# Designing an antibody Fv against anti-sigma F factor

The target was anti-sigma F factor from Carboxydothermus.

Target sequence: MKHNYFNLTIPALKENIGLVRIVVAAFAAQKDLTLPDLDDIKVAVSEAVTNSIVHGYGNNPGEIKVNGYFTEEGMYIEVIDFGKGIEREKIREKMVLDPEDEHPGLGFLFMQSLMDRVEIVPMERGTKVILFKRILKDNRTV

Starting Fv, with heavy (HC) and light (LC) chains each numbered sequentially: VH: EVQLVESGGGLVQPGGSLRLSCAASGFTFSDYVMSWVRQAPGKGPEWVANINQEGDFIHYVDSVKGRFTISRDNAKNSLYLQMNSLRAEDTAVYYCARSPRPYAPFDYWGQGTLVTVSS VL: DIQMTQSPSSLSASVGDRVTVTCRASEFVSILLNWYQQKPGKAPKVLIYAASYLVSGVPSRFSGSGSGTDFTLTISSLQPEDFATYYCQQSRGGTSTFGQGTKLEIK

This is the structural model for those sequences.
């Protein structure tokens, strides 16, 4: 049988971070995820969308696509922008926190701590962030 | 440069209310997650609450849920904590603290405002 | 609710000594663990974030290590200005928890 999915396209506006959080939380709630898992998902998705708005588009106009789908092992959320790409070397090389410096490396680090898998896919134009959260199957028999 | 200035502390009886304010300057306030962190005399810090940049994603420590309300006004560069039904164990210095992300360290703290809850 | 346990609760050492402070989380926190220094009458100041990354402007004698539940702050050659109380803080999830602190006194 087909697994459920959704596709959302929104302008890259800060007020839409909350909208994405609501949609993703409602989608995830269809499965037996704990409240802490739901909170982790909300935070990780918020960080991915924030990165697209602030670093992908530099607060300039653009669109963000958010796709969600289930698999046998869990849930995927993809956050796609068409702005400036992100350099993998920047993430790895800028590991020192400067209180005056906000950059994608910090967001990626915390997404990796919240999700079971995070992948950043550079595209010809823009970036795709893939977030995965494992969903443990219920025991049907005891 | 970066400044966080708390105000509104004082002496209050158990069951009373106080509203703390934090005035921010020297940075783009709306880019930061804001928190209240308190420290009782002779004790370590205790995180109390946070609020995201947009004001729509909020968390509290269990001991204050239903009694305290965090809010922000990005136009005024101000963070607030409304404290109701105060208890003796709420006695502490209350700090305003910022972080660039919800789970990042508190990279700048104010000087704090003292709240004393006693009869 | 994630509890953070620091040890030792207090420590005396001489200038030039290597000092180690530990922090244990009651649950897995990955690398979302920060270290702060607090001097009397001052707010805490962050030294280390994400377990091991040094904040800009913090002396290189400070270092951090660990992941999961067990974390260590090290001062490689203690200086007189390092006399302070040190706190770890987990930042996983929507809430946060500090350890109870380690007071470092210089002989």
């Amino acid at each position: 049988m087909k697994h459920n999915y959704f596709n959302l396209t929104i302008p890259a506006l800060k007020e839409n971070i909350g909208l994405v959080r609501i949609v993703v939380a409602a989608f995830a709630a269809q499965k037996d995820l704990t409240l802490p898992d739901l909170d982790d998902i909300k935070v990780a998705v918020s960080e991915a969308v924030t990165n697209s708005i602030v670093h992908g588009y530099g607060n300039n106009p653009g669109e963000i696509k958010v796709n969600g789908y289930f698999t046998e092992e869990g849930m995927y959320i993809e956050v796609i922008d068409f702005g400036k790409g992100i350099e993998r070397e920047k993430i790895r090389e800028k590991m020192v926190l400067d209180p005056e410096d906000e950059h994608p490396g910090l967001g990626f680090l915390f997404m990796q701590s919240l999700m079971d898998r995070v992948e950043i896919v550079p595209m010809e134009r823009g970036t795709k962030v893939i977030l995965f959260k494992r969903i443990l199957k219920d025991n049907r028999t005891v | 440069e970066v400044q966080l200035v708390e105000s509104g502390g004082g002496l209050v009886q158990p069951g009373g209310s106080l509203r703390l304010s934090c005035a921010a300057s020297g940075f783009t306030f709306s880019d930061y997650v804001m928190s209240w962190v308190r420290q009782a005399p002779g004790k370590g810090p205790e995180w109390v609450a946070n609020i995201n940049q947009e004001g729509d994603f909020i968390h509290y420590v269990d001991s204050v849920k239903g009694r305290f309300t965090i809010s922000r006004d990005n136009a005024k560069n101000s963070l607030y904590l409304q404290m109701n039904s105060l208890r003796a164990e709420d006695t502490a210095v209350y700090y305003c603290a910022r972080s660039p992300r919800p789970y990042a360290p508190f990279d700048y703290w104010g000087q704090g405002t003292l709240v004393t809850v006693s009869s | 609710d994630i509890q953070m346990t620091q040890s030792p609760s207090s420590l005396s050492a001489s200038v030039g000594d290597r000092v180690t402070v530990t922090c244990r989380a009651s649950e897995f926190v990955s690398i979302l663990l920060n270290w702060y220094q607090q001097k009397p009458g001052k707010a805490p100041k962050v030294l280390i974030y994400a377990a091991s990354y040094l904040v800009s402007g913090v002396p290189s004698r400070f270092s951090g290590s660990g992941s999961g539940t067990d974390f260590t702050l090290t001062i490689s050659s203690l200086q007189p200005e390092d006399f302070a109380t040190y706190y770890c803080q987990q930042s996983r999830g929507g809430t946060s928890t500090f350890g109870q602190g380690t007071k470092l006194e210089i002989k």

All structures and shifts in binding were computed, and none was confirmed by measurement.

## The light-chain loops

In round 1, LC L32F in CDR-L1 and LC L54I in CDR-L2 together produced a predicted gain in binding. Like the leucine, LC F32 lay against target F110, S113 and L114, where its larger ring may have fitted better. LC I54 gave up marginal contacts with target V96 and L97. Elsewhere, HC CDR-H3 gained contacts with target P104 and F110, while HC CDR-H2 lost packing on target V43 and a hydrogen bond to target D39. Both changes entered the parent sequence, the best design so far.

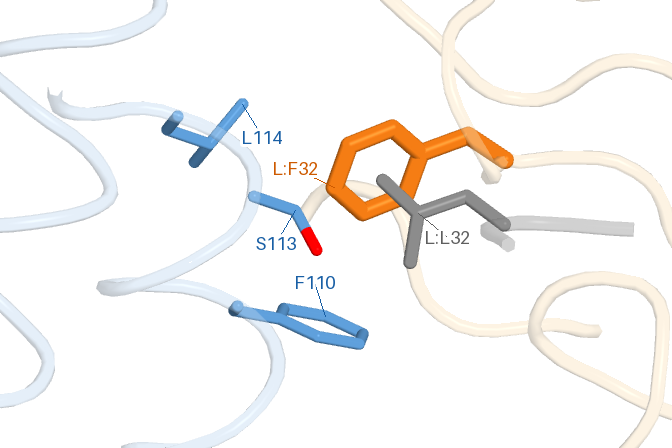
LC L32F beside target F110, S113 and L114, with the old side chain gray, the new one orange and target residues blue. Here and below, any dashes link polar atoms that lie close in one sampled model; the discussion ignores those that don't recur across predictions.

Round 2 assessed LC S56G in CDR-L2, and the variant was predicted to bind about as strongly as the parent sequence. Glycine lost the packing against target D98 but kept the backbone hydrogen bond with target L97, which needs no side chain. The change was not kept.

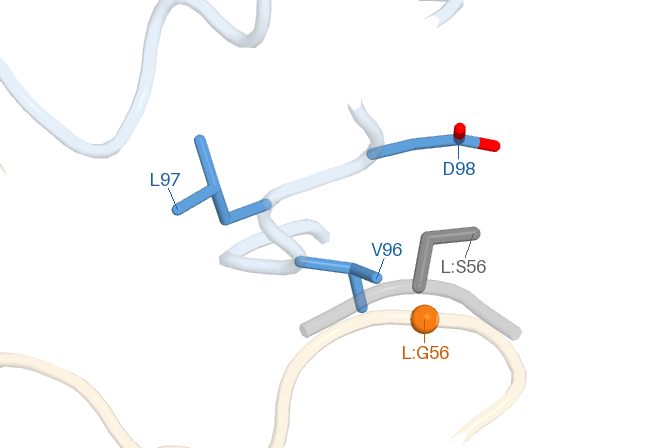
LC S56G beside target V96, L97 and D98.

With HC Y108V in CDR-H3 and LC S56T, the modelled interface in round 3 was about equal to that of the parent sequence. The smaller valine retained little of the tyrosine's contact with target P99, while threonine added a hydrogen bond to the backbone of target L97. Neither was retained.

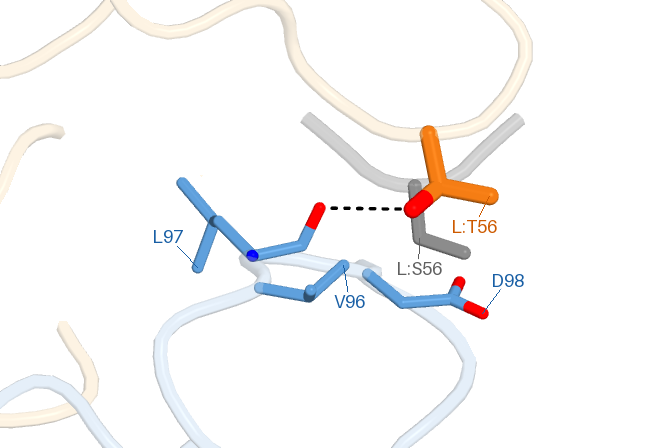
LC S56T near target V96, L97 and D98.

For HC V33F in CDR-H1 and LC F32L, in round 4, predicted binding decreased, and both were dropped. Neither residue at HC position 33 touched the target consistently. The restored leucine reached target F110 and S113 but not L114, and hydrogen bonds to the target backbone at P104 and L97 disappeared elsewhere. This suggested a role for the LC F32 ring, although the HC change could have acted indirectly.

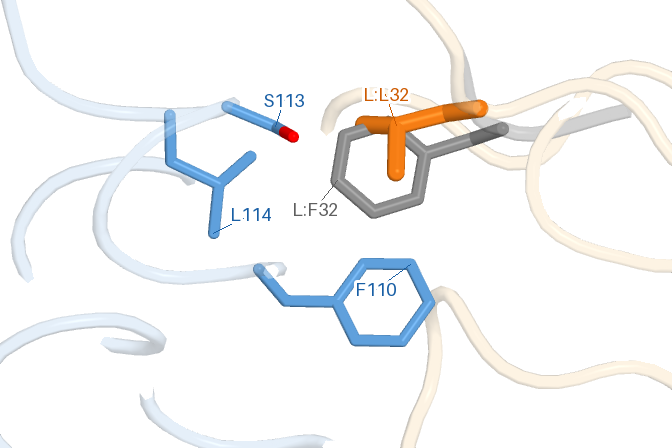
LC F32L beside target F110, S113 and L114.

In round 5, HC F27Y in CDR-H1 and LC V55I in CDR-L2 left the computed interaction essentially undisturbed. Either ring only grazed target E102, and isoleucine rested on target L97 and P99 as valine had. These conservative changes were set aside.

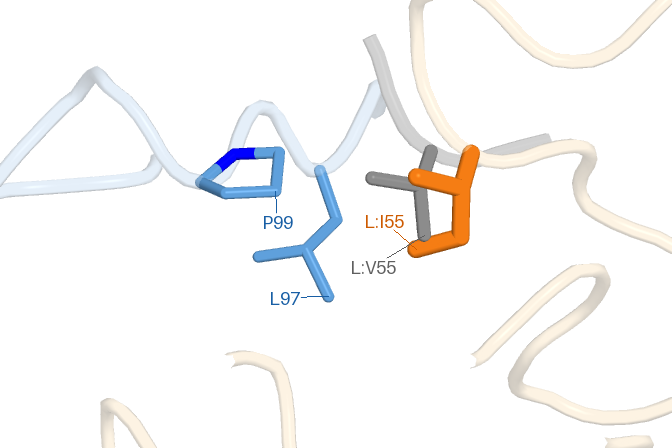
LC V55I beside target L97 and P99.

Introduced in round 6, LC S30N in CDR-L1 produced a gain in predicted binding. Serine had scarcely reached target S113, whereas asparagine packed against it and hydrogen-bonded to its backbone. The longer reach of the amide probably explained the gain, and the change joined the parent sequence.

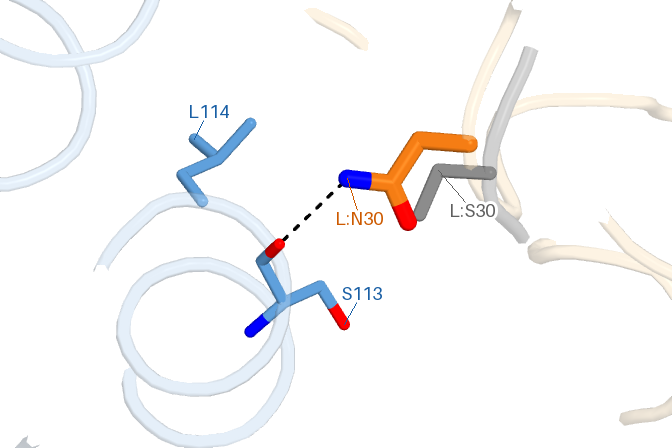
LC S30N beside target S113 and L114.

The LC I54V variant of round 7 was expected to bind about as strongly as the parent sequence. Both side chains merely brushed target V96, so shortening this CDR-L2 residue presumably removed little of value. Isoleucine stayed.

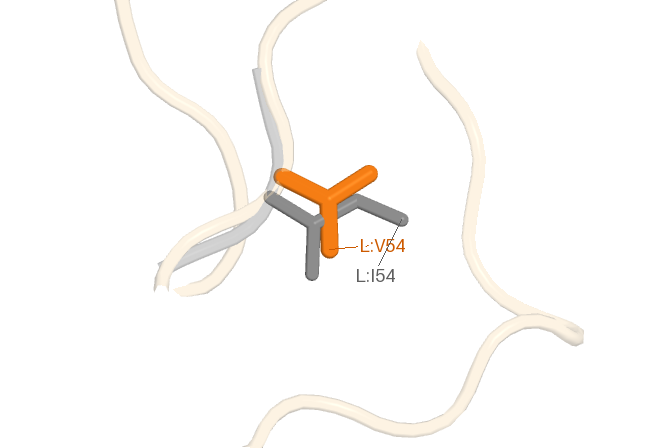
LC I54V, with no target residue close enough to be drawn.

Round 8 combined LC F32H and LC V55Y, giving a far worse modelled interface than the parent sequence. Histidine hydrogen-bonded to target S113 and still met F110, but lost L114. The bulky tyrosine lost valine's packing on target L97 and only grazed target H103, while HC P105 also lost hold of target L97. Nonpolar packing thus suffered in two places, either of which might have been responsible. Both changes were discarded.

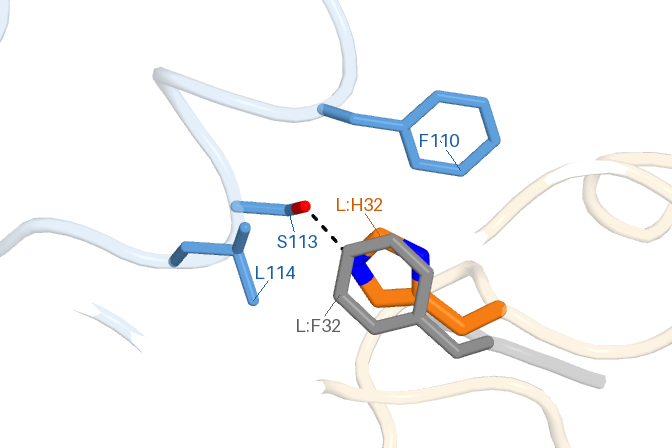
LC F32H beside target F110, S113 and L114.

## The heavy-chain loops near target V43

For HC P102A and HC Y108H, both in CDR-H3, round 9 predicted no appreciable shift in binding. Alanine replaced proline's packing on target V43 with glancing contacts to target V43 and F110, and histidine preserved the contact with target P99. The proline therefore seemed dispensable, but neither change was adopted.

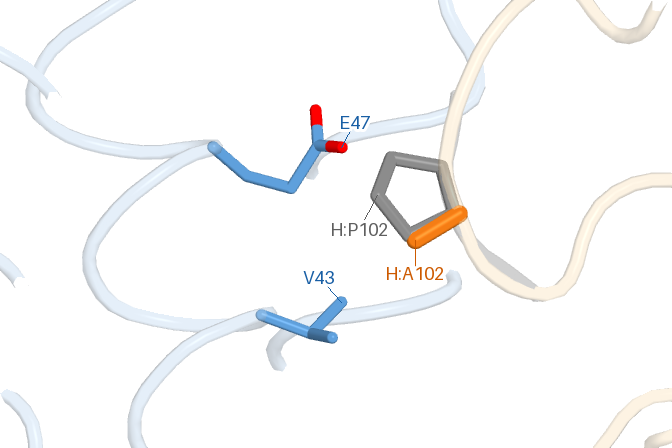
HC P102A beside target V43 and E47.

With HC F57W in CDR-H2 and HC P102I, the computed interaction was reinforced in round 10. Phenylalanine had rested on target D39, whereas tryptophan spread across target R21, K42 and V43. A broad indole ring can cover both a valine and the aliphatic stems of basic residues. Isoleucine lost proline's contact with target V43 and made no lasting replacement, so tryptophan was the likelier contributor, although it was never tested alone. Both were carried forward.

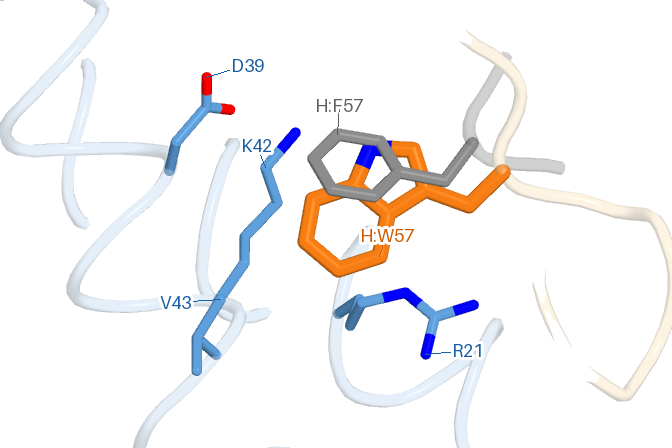
HC F57W beside target R21, D39, K42 and V43.

## The target helices bearing D40 and F110

Introduced together in round 11, LC F32N and the CDR-L3 change LC G93E produced a large loss in predicted binding. Asparagine hydrogen-bonded to target S113 but surrendered all the ring's packing on target F110, S113 and L114. Glutamate touched target P36, where glycine had only skimmed target D39, and HC CDR-H1 lost hydrogen bonds to target E102. Lost hydrophobic cover and a new negative charge near acidic target residues may both have mattered. Neither change was kept.

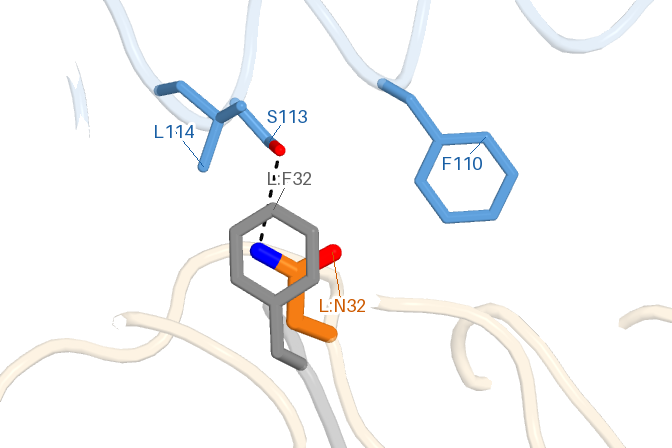
LC F32N beside target F110, S113 and L114.

Round 12 assessed LC R92Y in CDR-L3, and the variant was predicted to bind less strongly than the parent sequence. Tyrosine offered packing and a hydrogen bond to target D40 in place of a salt bridge, and HC Y103 also lost contacts with that aspartate. The site apparently preferred a positive partner at this position, so arginine stayed.

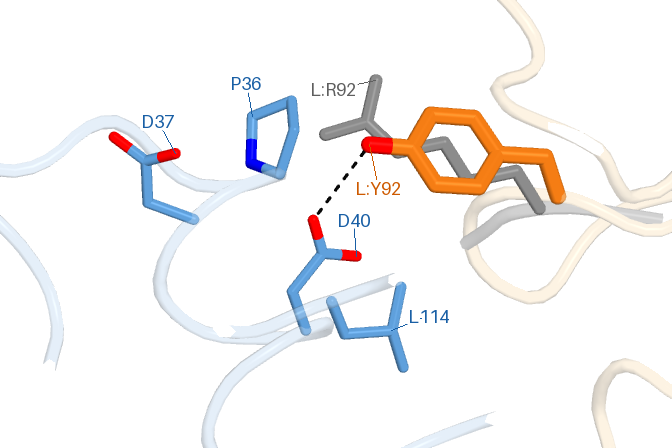
LC R92Y beside target P36, D37, D40 and L114.

With LC F32Y alone, the modelled interface in round 13 was worse than that of the parent sequence. The ring still lay against target F110 and L114, but a hydrogen bond replaced its packing on target S113. The contacts did not fully explain the loss; burying a hydroxyl may have cost more than the bond returned. Phenylalanine remained.

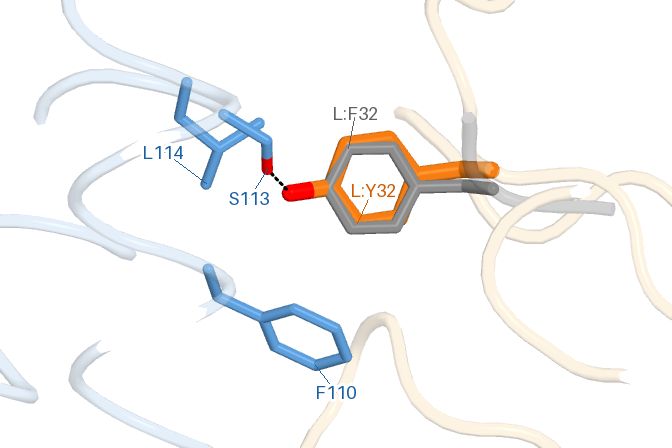
LC F32Y beside target F110, S113 and L114.

For the CDR-H3 changes HC Y103R and HC P105L, in round 14, predicted binding decreased. Arginine exchanged tyrosine's hydrogen bonds to target D40 for a salt bridge and kept its packing on target D40, V43 and L114, but lost F110. Leucine lost proline's contact with target L97, and HC CDR-H1 again lost hydrogen bonds to target E102. The new charge pair seemingly could not offset these losses, and both changes were rejected.

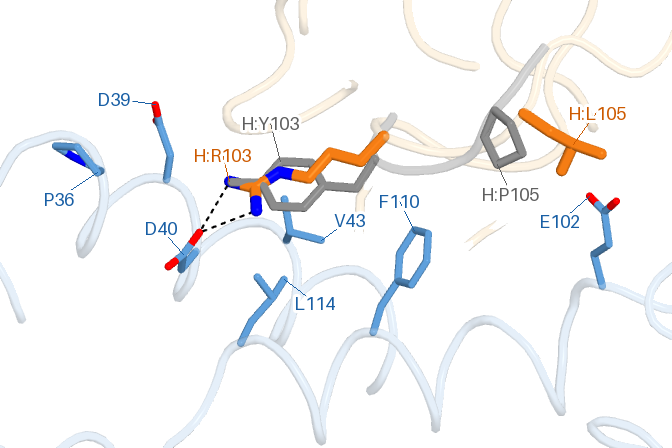
HC Y103R and HC P105L with target residues including D40, V43, F110 and L114.

## The target loop from V96 to P104

In round 15, LC S56T on its own left the computed interaction essentially undisturbed. Threonine kept serine's contacts with target L97 and D98 and again added a hydrogen bond to the target L97 backbone. That bond may simply have replaced one to water. The change was not retained.

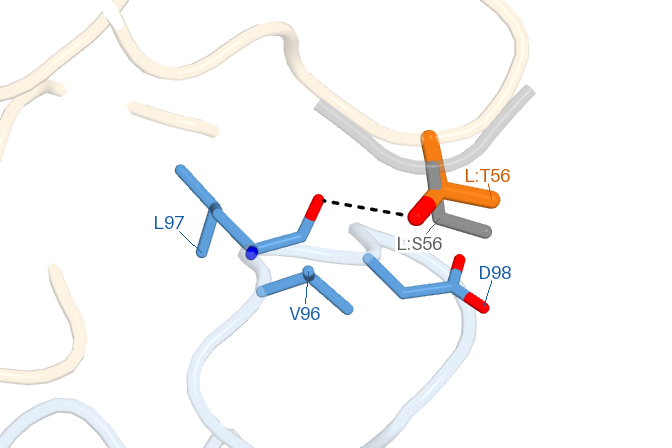
LC S56T beside target V96, L97 and D98.

Introduced in round 16, HC D31S in CDR-H1 and LC S96L in CDR-L3 produced little net shift in predicted binding. HC S31 lost aspartate's salt bridge with target K14 and its hydrogen bond to target H103, while LC position 96 made no consistent contact in either form. This salt bridge therefore appeared to contribute little. Neither change was kept.

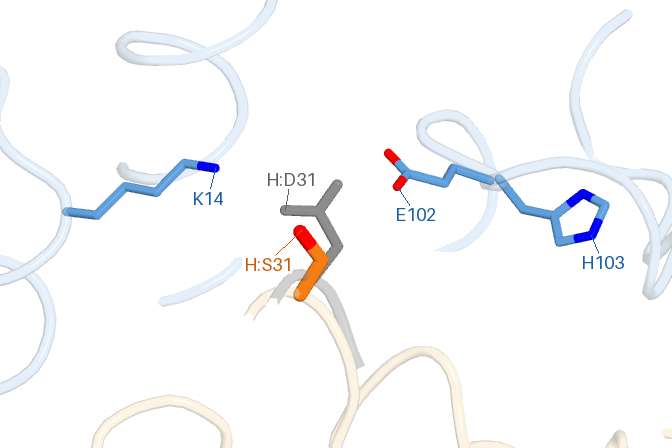
HC D31S beside target K14, E102 and H103.

## The whole interface

The best design came from round 10 and carried LC S30N, LC L32F, LC L54I, HC F57W and HC P102I. It was predicted to bind far better than the starting Fv, and its interface was modelled with confidence.

Final sequence: VH: EVQLVESGGGLVQPGGSLRLSCAASGFTFSDYVMSWVRQAPGKGPEWVANINQEGDWIHYVDSVKGRFTISRDNAKNSLYLQMNSLRAEDTAVYYCARSPRIYAPFDYWGQGTLVTVSS VL: DIQMTQSPSSLSASVGDRVTVTCRASEFVNIFLNWYQQKPGKAPKVLIYAASYIVSGVPSRFSGSGSGTDFTLTISSLQPEDFATYYCQQSRGGTSTFGQGTKLEIK

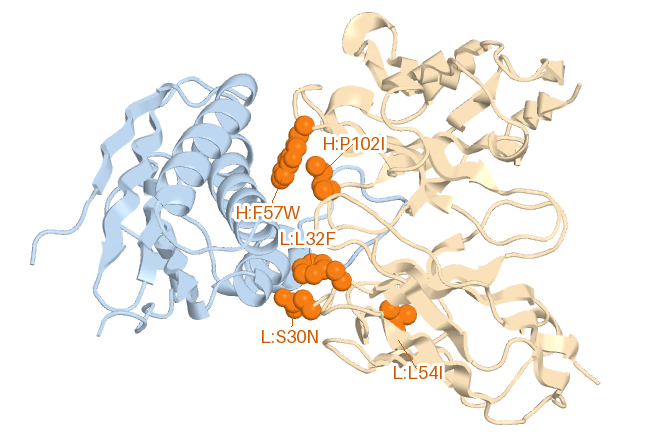
The final complex, with the target pale blue, the binder pale orange and side chains that differ from the start as orange spheres.

The predictions favored a nonpolar aromatic ring at LC position 32 against target F110, S113 and L114, an amide at LC position 30 reaching the target S113 backbone, and a positive charge at LC position 92 facing target D40. On the evidence of paired changes, they also favored a broad ring at HC position 57 and the retention of HC Y103, HC P105 and a compact aliphatic residue at LC position 55. The salt bridges from HC D56 to target R21 and HC R101 to target E47, and the hydrogen bonds from LC Y49 to the target backbone, were part of the modelled interface but were never varied.

HC positions 27, 31, 102 and 108 and LC positions 54 and 56 appeared tolerant of the changes tried. The predictions disfavored smaller or more polar residues at LC position 32, removing the charge at LC position 92, and trading hydrophobic packing around target F110 and L114 for polar contacts.